Designing a minibinder against an Amycolatopsis ferredoxin

The binder covers a patch of strands, loops and a short helical stretch on the ferredoxin subunit of a non-heme iron oxygenase from Amycolatopsis. This surface mixes acidic side chains, aromatic rings and exposed backbone, and the 94-residue binder lays a four-stranded sheet across it.

Target sequence: MTKRSTDTAPFPVCPDDELVLNEPRAAETPWGPVAVVRTGTGVYAVTDRCSHADVELSDGFVEGDTLECPAHFSRFCLRTGDALTLPAAEPVDTWTVTVLDGVISVAPRP

Starting binder, the first running best: SEVLRVFKLRGPGGVRVKIAVNEDDDGNVMARAMQIIYNKDGTIKSKESILVAFNKKSKDRKDANKLVSVMKRFAKLLYPKSKKELLDLIKELQ

The predicted pose of the binder on its target:
């Protein structure tokens, strides 16, 4: 397993039917930690680290298409990564999600 | 700041409880608890949050007793292992 990968091939996270609605799933990927989230509109992936505090966003709450950090309750848009409420002011990265043959995978954005 | 514990429960009827206990570099302890109840379609039926913060170096026993009371109330909603861990932390704070 390489520490740094330039390969953009999708990295498998979990079976599609194991990703529970509104329950973030943490995944360690070649590009770092990623939180994968199923909402009412789709499946999204963001970097699993709050931009304001050293906490995992996968420990937060899902509200619509937002993910709320458990430390200071800052909300992030799952589609864009934007910080929607203070104290977080900087976005988190988003990742490409694909579902192939029933497996959810993530990859860097093109 | 540093996360000491995150306690999570996935309950019946769409209930989710998360309790995050943080400690800053000065040893101040903050606990944040949230309960969300989701409808079957994933929309929010109800949401309640409680922020409780102390200076654990404080000698104010009223604040310590309040945190203990609040955390014990949420402990009943946690998985048995997480409940034990929370109760052990509460004993350390008392």
């Amino acid at each position: 397993m390489t520490k740094r990968s330039t390969d953009t091939a999708p990295f498998p996270v979990c079976p599609d039917d194991e990703l529970v609605l509104n329950e973030p799933r943490a995944a360690e990927t070649p590009w770092g930690p990623v939180a994968v989230v199923r909402t009412g509109t789709g499946v999204y992936a963001v970097t699993d680290r709050c931009s304001h505090a050293d906490v995992e966003l996968s420990d937060g709450f899902v509200e619509g298409d937002t993910l709320e950090c458990p430390a200071h309750f800052s909300r992030f848009c799952l589609r864009t990564g934007d910080a929607l409420t203070l104290p977080a002011a900087e976005p988190v990265d988003t990742w490409t999600v694909t579902v192939l043959d029933g497996v959810i995978s993530v990859a860097p954005r093109p | 700041s540093e996360v000491l514990r995150v306690f999570k429960l996935r309950g019946p009827g769409g209930v989710r409880v998360k309790i995050a206990v943080n400690e800053d570099d000065d040893g101040n302890v903050m606990a944040r608890a949230m309960q969300i109840i989701y409808n079957k379609d994933g929309t929010i039926k109800s949401k309640e949050s409680i922020l409780v913060a102390f200076n654990k170096k404080s000698k104010d026993r009223k604040d310590a007793n309040k945190l203990v009371s609040v955390m014990k109330r949420f402990a009943k909603l946690l998985y048995p292992k997480s409940k034990k861990e929370l109760l052990d932390l509460i004993k350390e704070l008392q």

Every statement about binding comes from a prediction, with structures and outcomes alike computed rather than measured.

Step 1. What do R32P in binder strand 3 and K40F in a loop do?

Result: Predicted binding is weaker, and no reliable pose emerges. R32 originally hydrogen-bonds to the backbone of target A71 and lies against H72 and F73, while binder K40 only grazes target L21. Proline may cost those contacts and distort the strand, though the mutations are not tested apart.

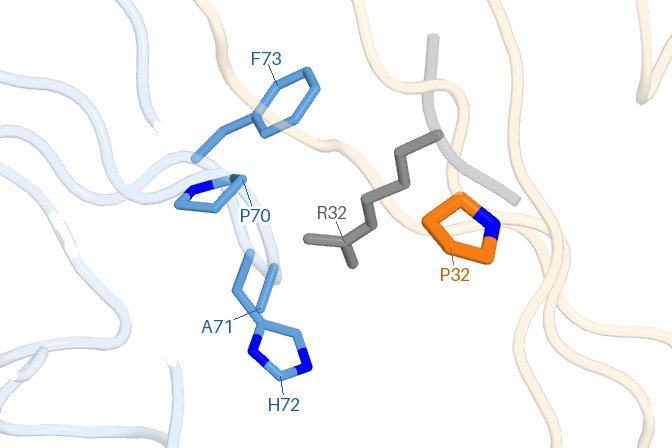
R32P near target P70, A71, H72 and F73, with the old side chain gray, the new one orange and target residues blue. Each close-up shows one of several predicted models, with close polar atoms joined by dashes; the text counts only contacts that most of the models share.

Step 2. How does the loop mutation I44G fare?

Result: It underperforms the starting design in silico. I44 rests against target E63, and the glycine variant cannot be placed with confidence. Removing the side chain probably sacrifices that contact and loosens the loop.

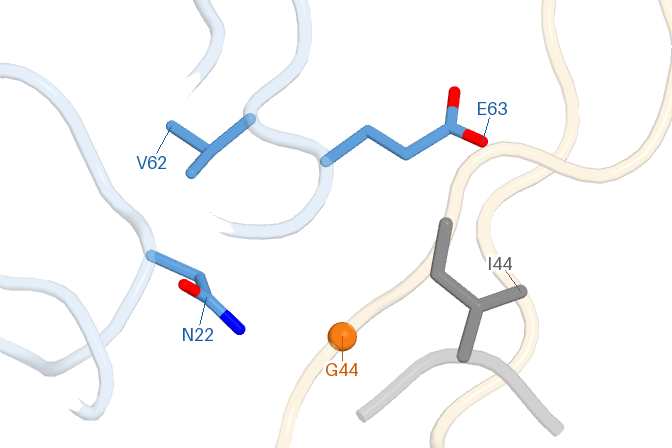
I44G near target N22, V62 and E63.

Step 3. What follows from M34F in strand 3 together with I44L?

Result: Predicted binding weakens. In the running best, M34 lies on target F61 and F73, and binder I44 on target E63. Both replacements stay hydrophobic, so shape may be the problem, but the variant's pose is too uncertain to tell.

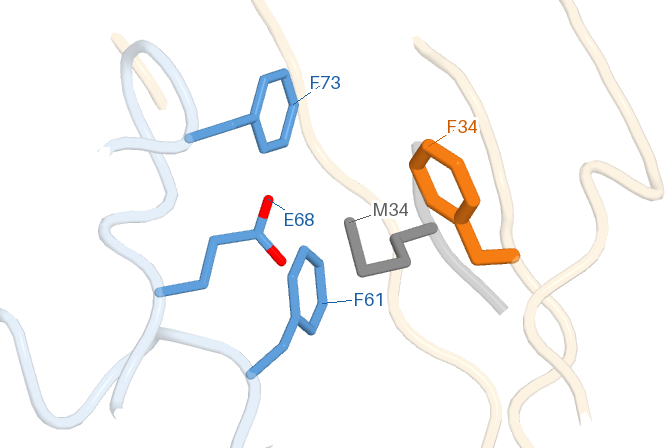
M34F beside target F61, E68 and F73.

Step 4. What about M34R alone?

Result: It outperforms the start by far in silico and becomes the running best. Methionine touches target F61 and F73; arginine keeps F61 and hydrogen-bonds to the V62 backbone. Its long stem and charged tip plausibly suit an aromatic ring in acidic surroundings. The pose also shifts, bringing binder R32 onto target F61 and moving binder Y38 from target N22 and V62 to L21.

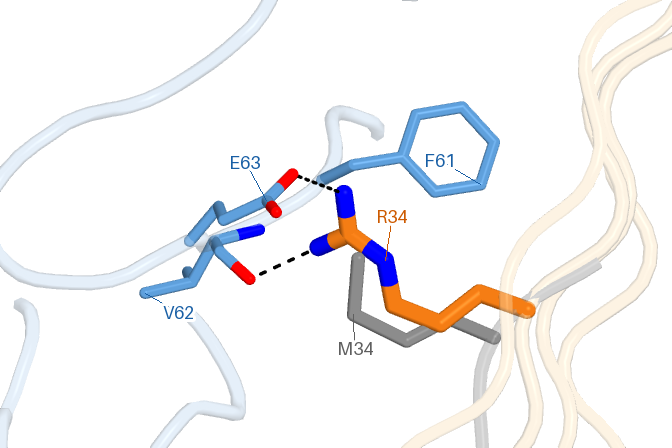
M34R with target F61, V62 and E63.

Step 5. How do A20L in strand 2 and L51N in strand 4 compare with the running best?

Result: The pair underperforms in silico. Leucine at 20 touches target F61 and P70, as alanine does, but asparagine at 51 nearly loses contact with target F73. Reduced hydrophobic cover on that ring could be responsible, as could crowding at 20.

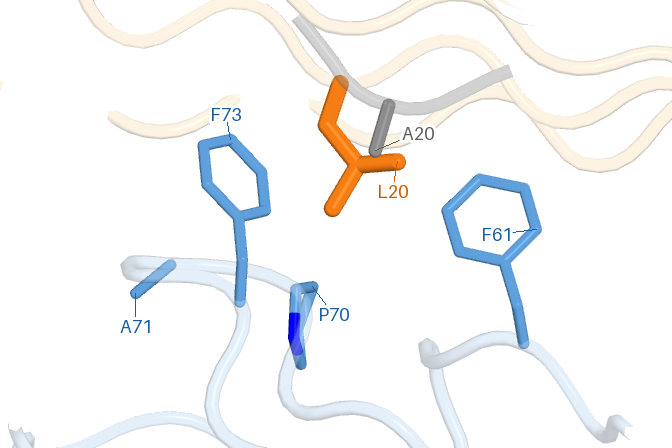
A20L among target F61, P70, A71 and F73.

Step 6. What happens when strand 3 takes R32Q, R34H and Y38R?

Result: Predicted binding is far weaker, with no dependable model of the complex. In the running best, R32 forms a salt bridge with target E68 and covers F61 and F73, while binder R34 and Y38 bond to the backbone of target V62 and L21, respectively. Glutamine and histidine probably lack the arginines' reach and charge, though Y38R may share the blame.

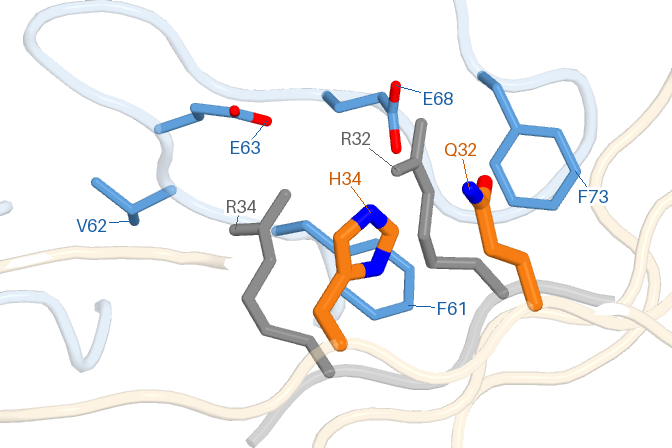
R34H and R32Q near target F61, V62, E63, E68 and F73.

Step 7. How does K18Y in strand 2 affect the design?

Result: It underperforms heavily in silico. Tyrosine still meets target F61 but lacks lysine's hydrogen bond to the G60 backbone. The binder shifts, and its A20 leaves target F61 and P70. A slender, flexible donor seems to fit here better than a rigid ring.

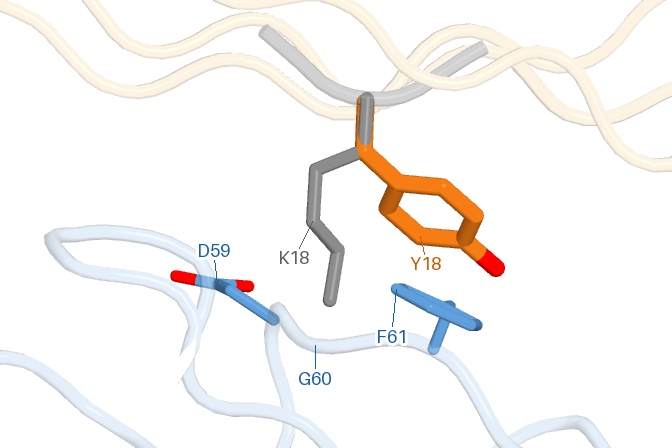
K18Y beside target D59, G60 and F61.

Step 8. What is the effect of L77K in helix 1?

Result: Predicted binding falls sharply. Neither side chain holds a contact with the target, yet the pose moves: binder E2 loses its hydrogen bond to target H72, and binder L4 leaves target V55 and P70. A charge here may disturb the binder's own hydrophobic packing.

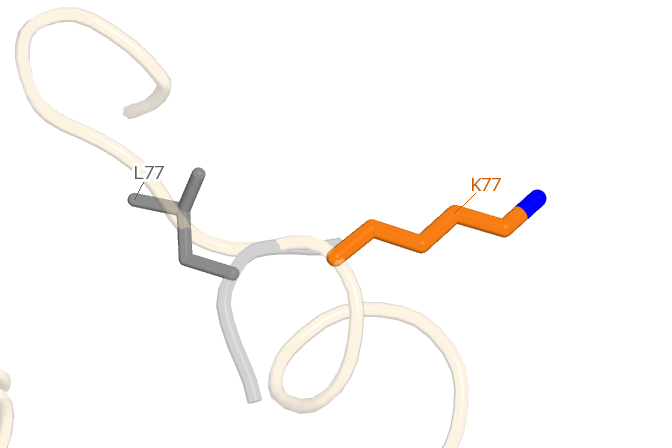
L77K in the binder, with no target residue close enough to show.

Step 9. How does A31I in strand 3 turn out?

Result: It underperforms the running best in silico. Alanine brushes target F73, isoleucine makes no lasting contact, and binder L4 slips off target A71. The branched side chain may alter how the sheet sits, though the contacts explain little.

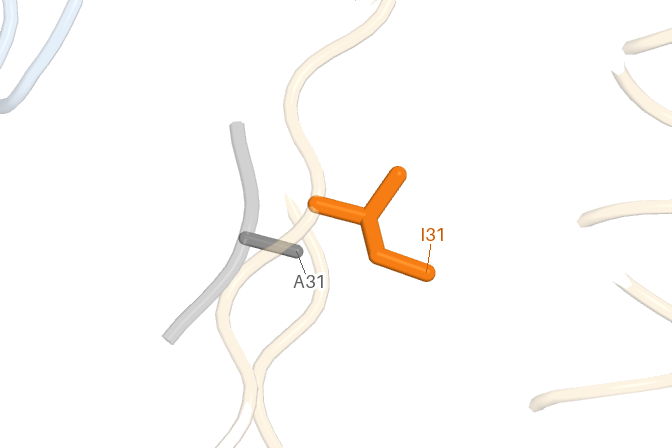
A31I in the binder, with no target residue in drawing range.

Step 10. What if L4Y in strand 1 accompanies K18Y?

Result: Predicted binding is much weaker. L4 nestles against target V55, P70 and A71, whereas tyrosine there finds no stable partner. Binder position 18 again loses its bond to target G60, and the pose shifts. Since K18Y alone carries a large penalty, the cost of L4Y is unclear.

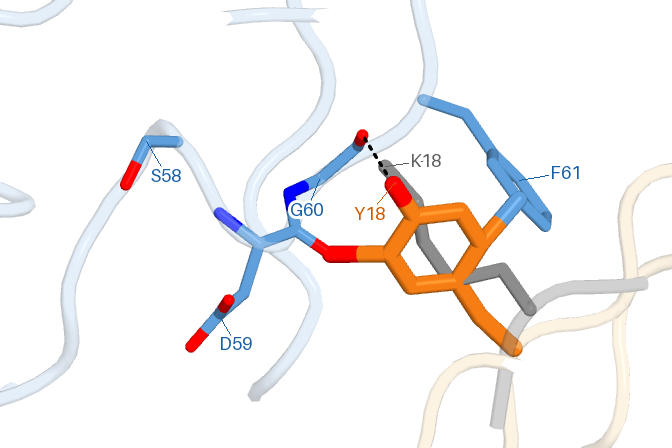
K18Y near target S58, D59, G60 and F61.

Step 11. What comes of L51V in strand 4 with M71L in helix 1?

Result: Predicted binding is far stronger, and both mutations join M34R in the running best. Valine keeps the contact with target F73, while binder position 71 has no steady contact before or after. Binder R16 gains target V20, and binder K47 gains a backbone hydrogen bond to target V62 and a salt bridge with E63. Binder R34 gives up its own bond to target V62, so that bond appears dispensable. Internal repacking may underlie the gain, but neither mutation can be credited alone.

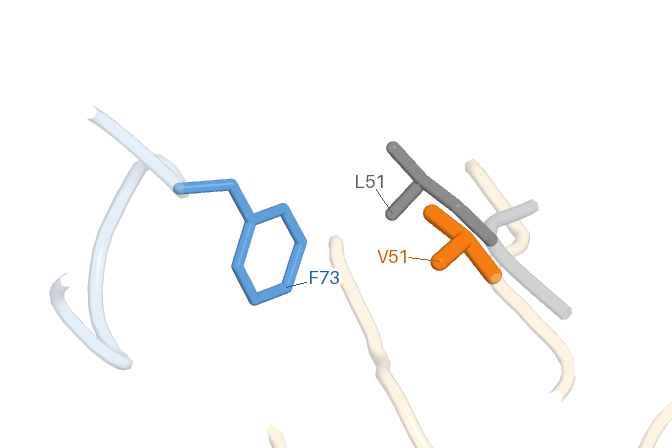
L51V next to target F73.

Step 12. How does the design respond to V6L in strand 1, A20T in strand 2 and G42S in a loop?

Result: It underperforms in silico. Each position keeps its target partners: D59 for 6, F61 and P70 for 20, and faintly L21 for 42. However, binder K8 loses its salt bridge with target D59, and binder Y38 no longer packs against target L21. The added bulk may displace these neighbours.

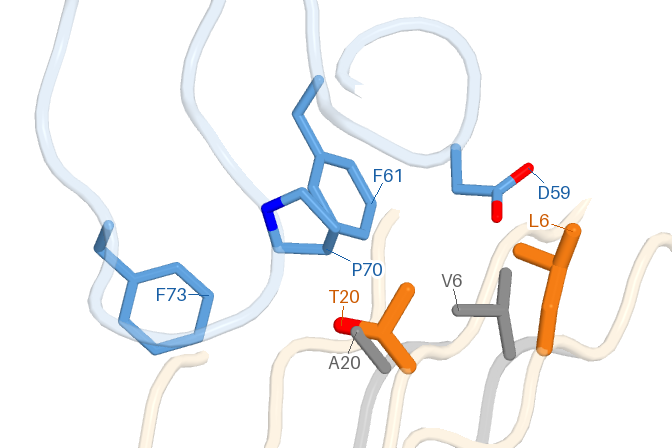
A20T and V6L with target D59, F61, P70 and F73.

Step 13. What do K18N, A20R and A31L do together in the sheet?

Result: They leave predicted binding far weaker. Asparagine at 18 keeps target F61 but loses the G60 bond, arginine at 20 trades target F61 for a bond to the P70 backbone, and leucine at 31 has no consistent contact. The pose shifts. All three positions have featured in earlier losses, so any could contribute.

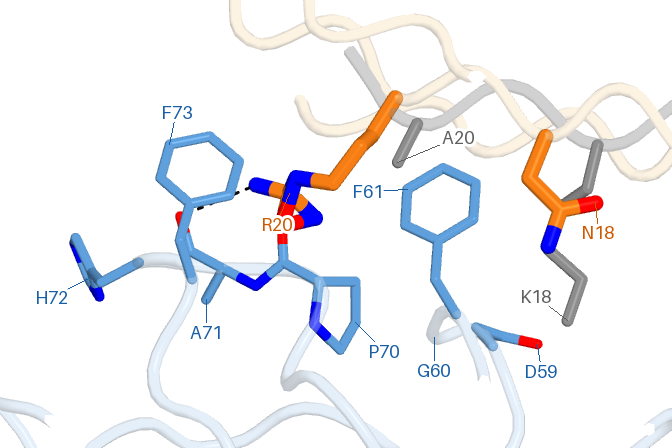
A20R and K18N near target D59, G60, F61 and P70 through F73.

Step 14. How does F74W in helix 1 fare?

Result: It underperforms by a wide margin in silico. Neither ring steadily touches the target, but the binder repositions, and its E2 and L4 lose the same contacts as with L77K. The larger ring may overfill the binder's interior.

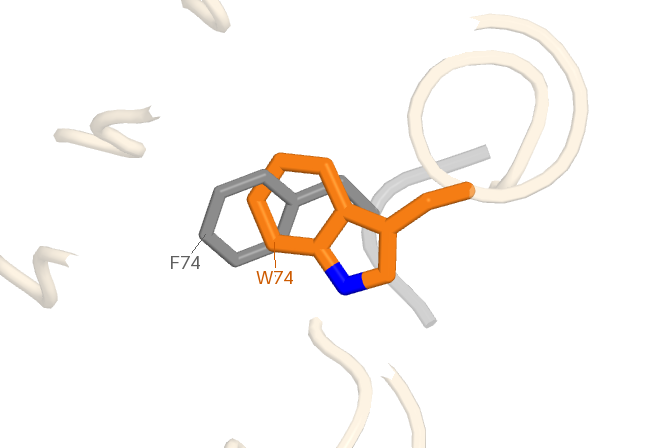
F74W in the binder, with no target residue near enough to draw.

Step 15. What does D63P in helix 1 do?

Result: Predicted binding is essentially unchanged, and the running best stays as it is. Neither residue engages the target. Proline often disrupts helices, but this site appears to tolerate it.

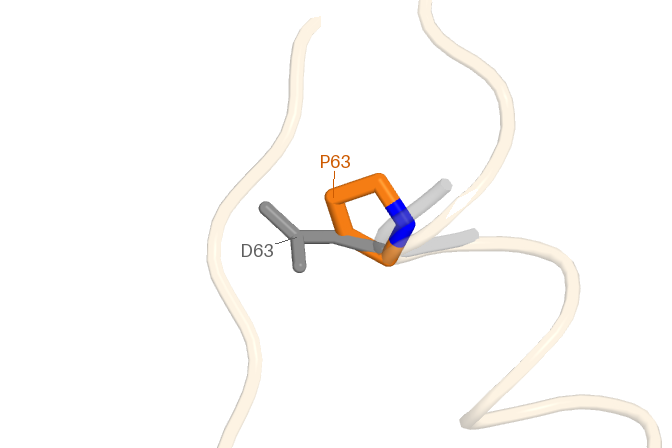
D63P in the binder, with no target residue close by.

Step 16. What follows from Q35M in strand 3, V51L in strand 4 and S82D in helix 2?

Result: The trio outperforms the running best in silico and is carried forward. The restored leucine touches target F73, as valine does, and binder positions 35 and 82 make no regular contact in either version. Binder K18, R32 and I44 gain packing against target D59, E68 and N22, respectively, while binder M30 leaves target H72. The benefit may be indirect, and no variant isolates its source.

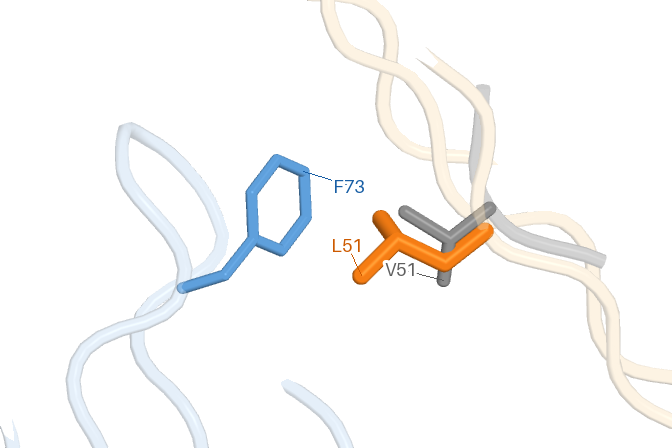
V51L against target F73.

The overall best is the step 16 design, which carries M34R, Q35M, M71L and S82D and has far stronger predicted binding than the start.

Its sequence: SEVLRVFKLRGPGGVRVKIAVNEDDDGNVMARARMIIYNKDGTIKSKESILVAFNKKSKDRKDANKLVSVLKRFAKLLYPKDKKELLDLIKELQ

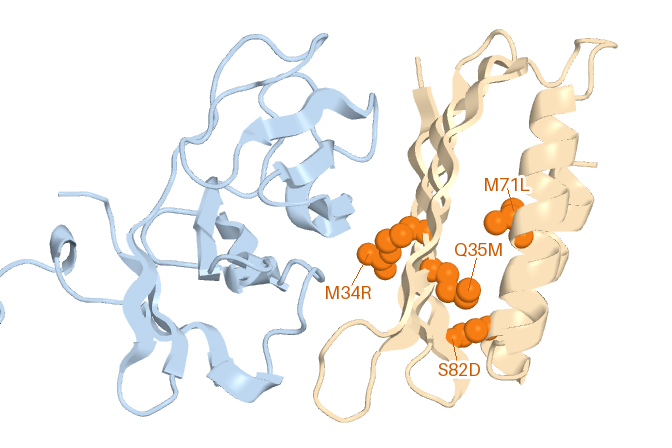
The final complex, with the target pale blue, the binder pale orange and side chains that differ from the start as orange spheres.

The predictions favor a sheet that surrounds target F61 with long, positively charged side chains. Binder K18, R32 and R34 all lie against that ring while reaching the target's G60 backbone, E68 and E23, respectively. Single mutations support lysine at 18 and arginine at 34 most directly. Binder K8 and K47 add salt bridges to target D59 and E63.

Around them, the favored design places leucine at 4 against target V55, P70 and A71, a small alanine at 20 against target F61 and P70, and leucine or valine at 51 against target F73. Binder Y38 and I44 cover the loop around target L21, and binder E2 hydrogen-bonds to target H72.

The predictions disfavor tyrosine at 18, glycine at 44 and extra bulk at 31, and, less certainly, replacing R32, enlarging A20 or making 51 polar. They also favor leaving binder F74 and L77 intact, since added bulk or charge there shifts the modelled interface without any steady contact with the target.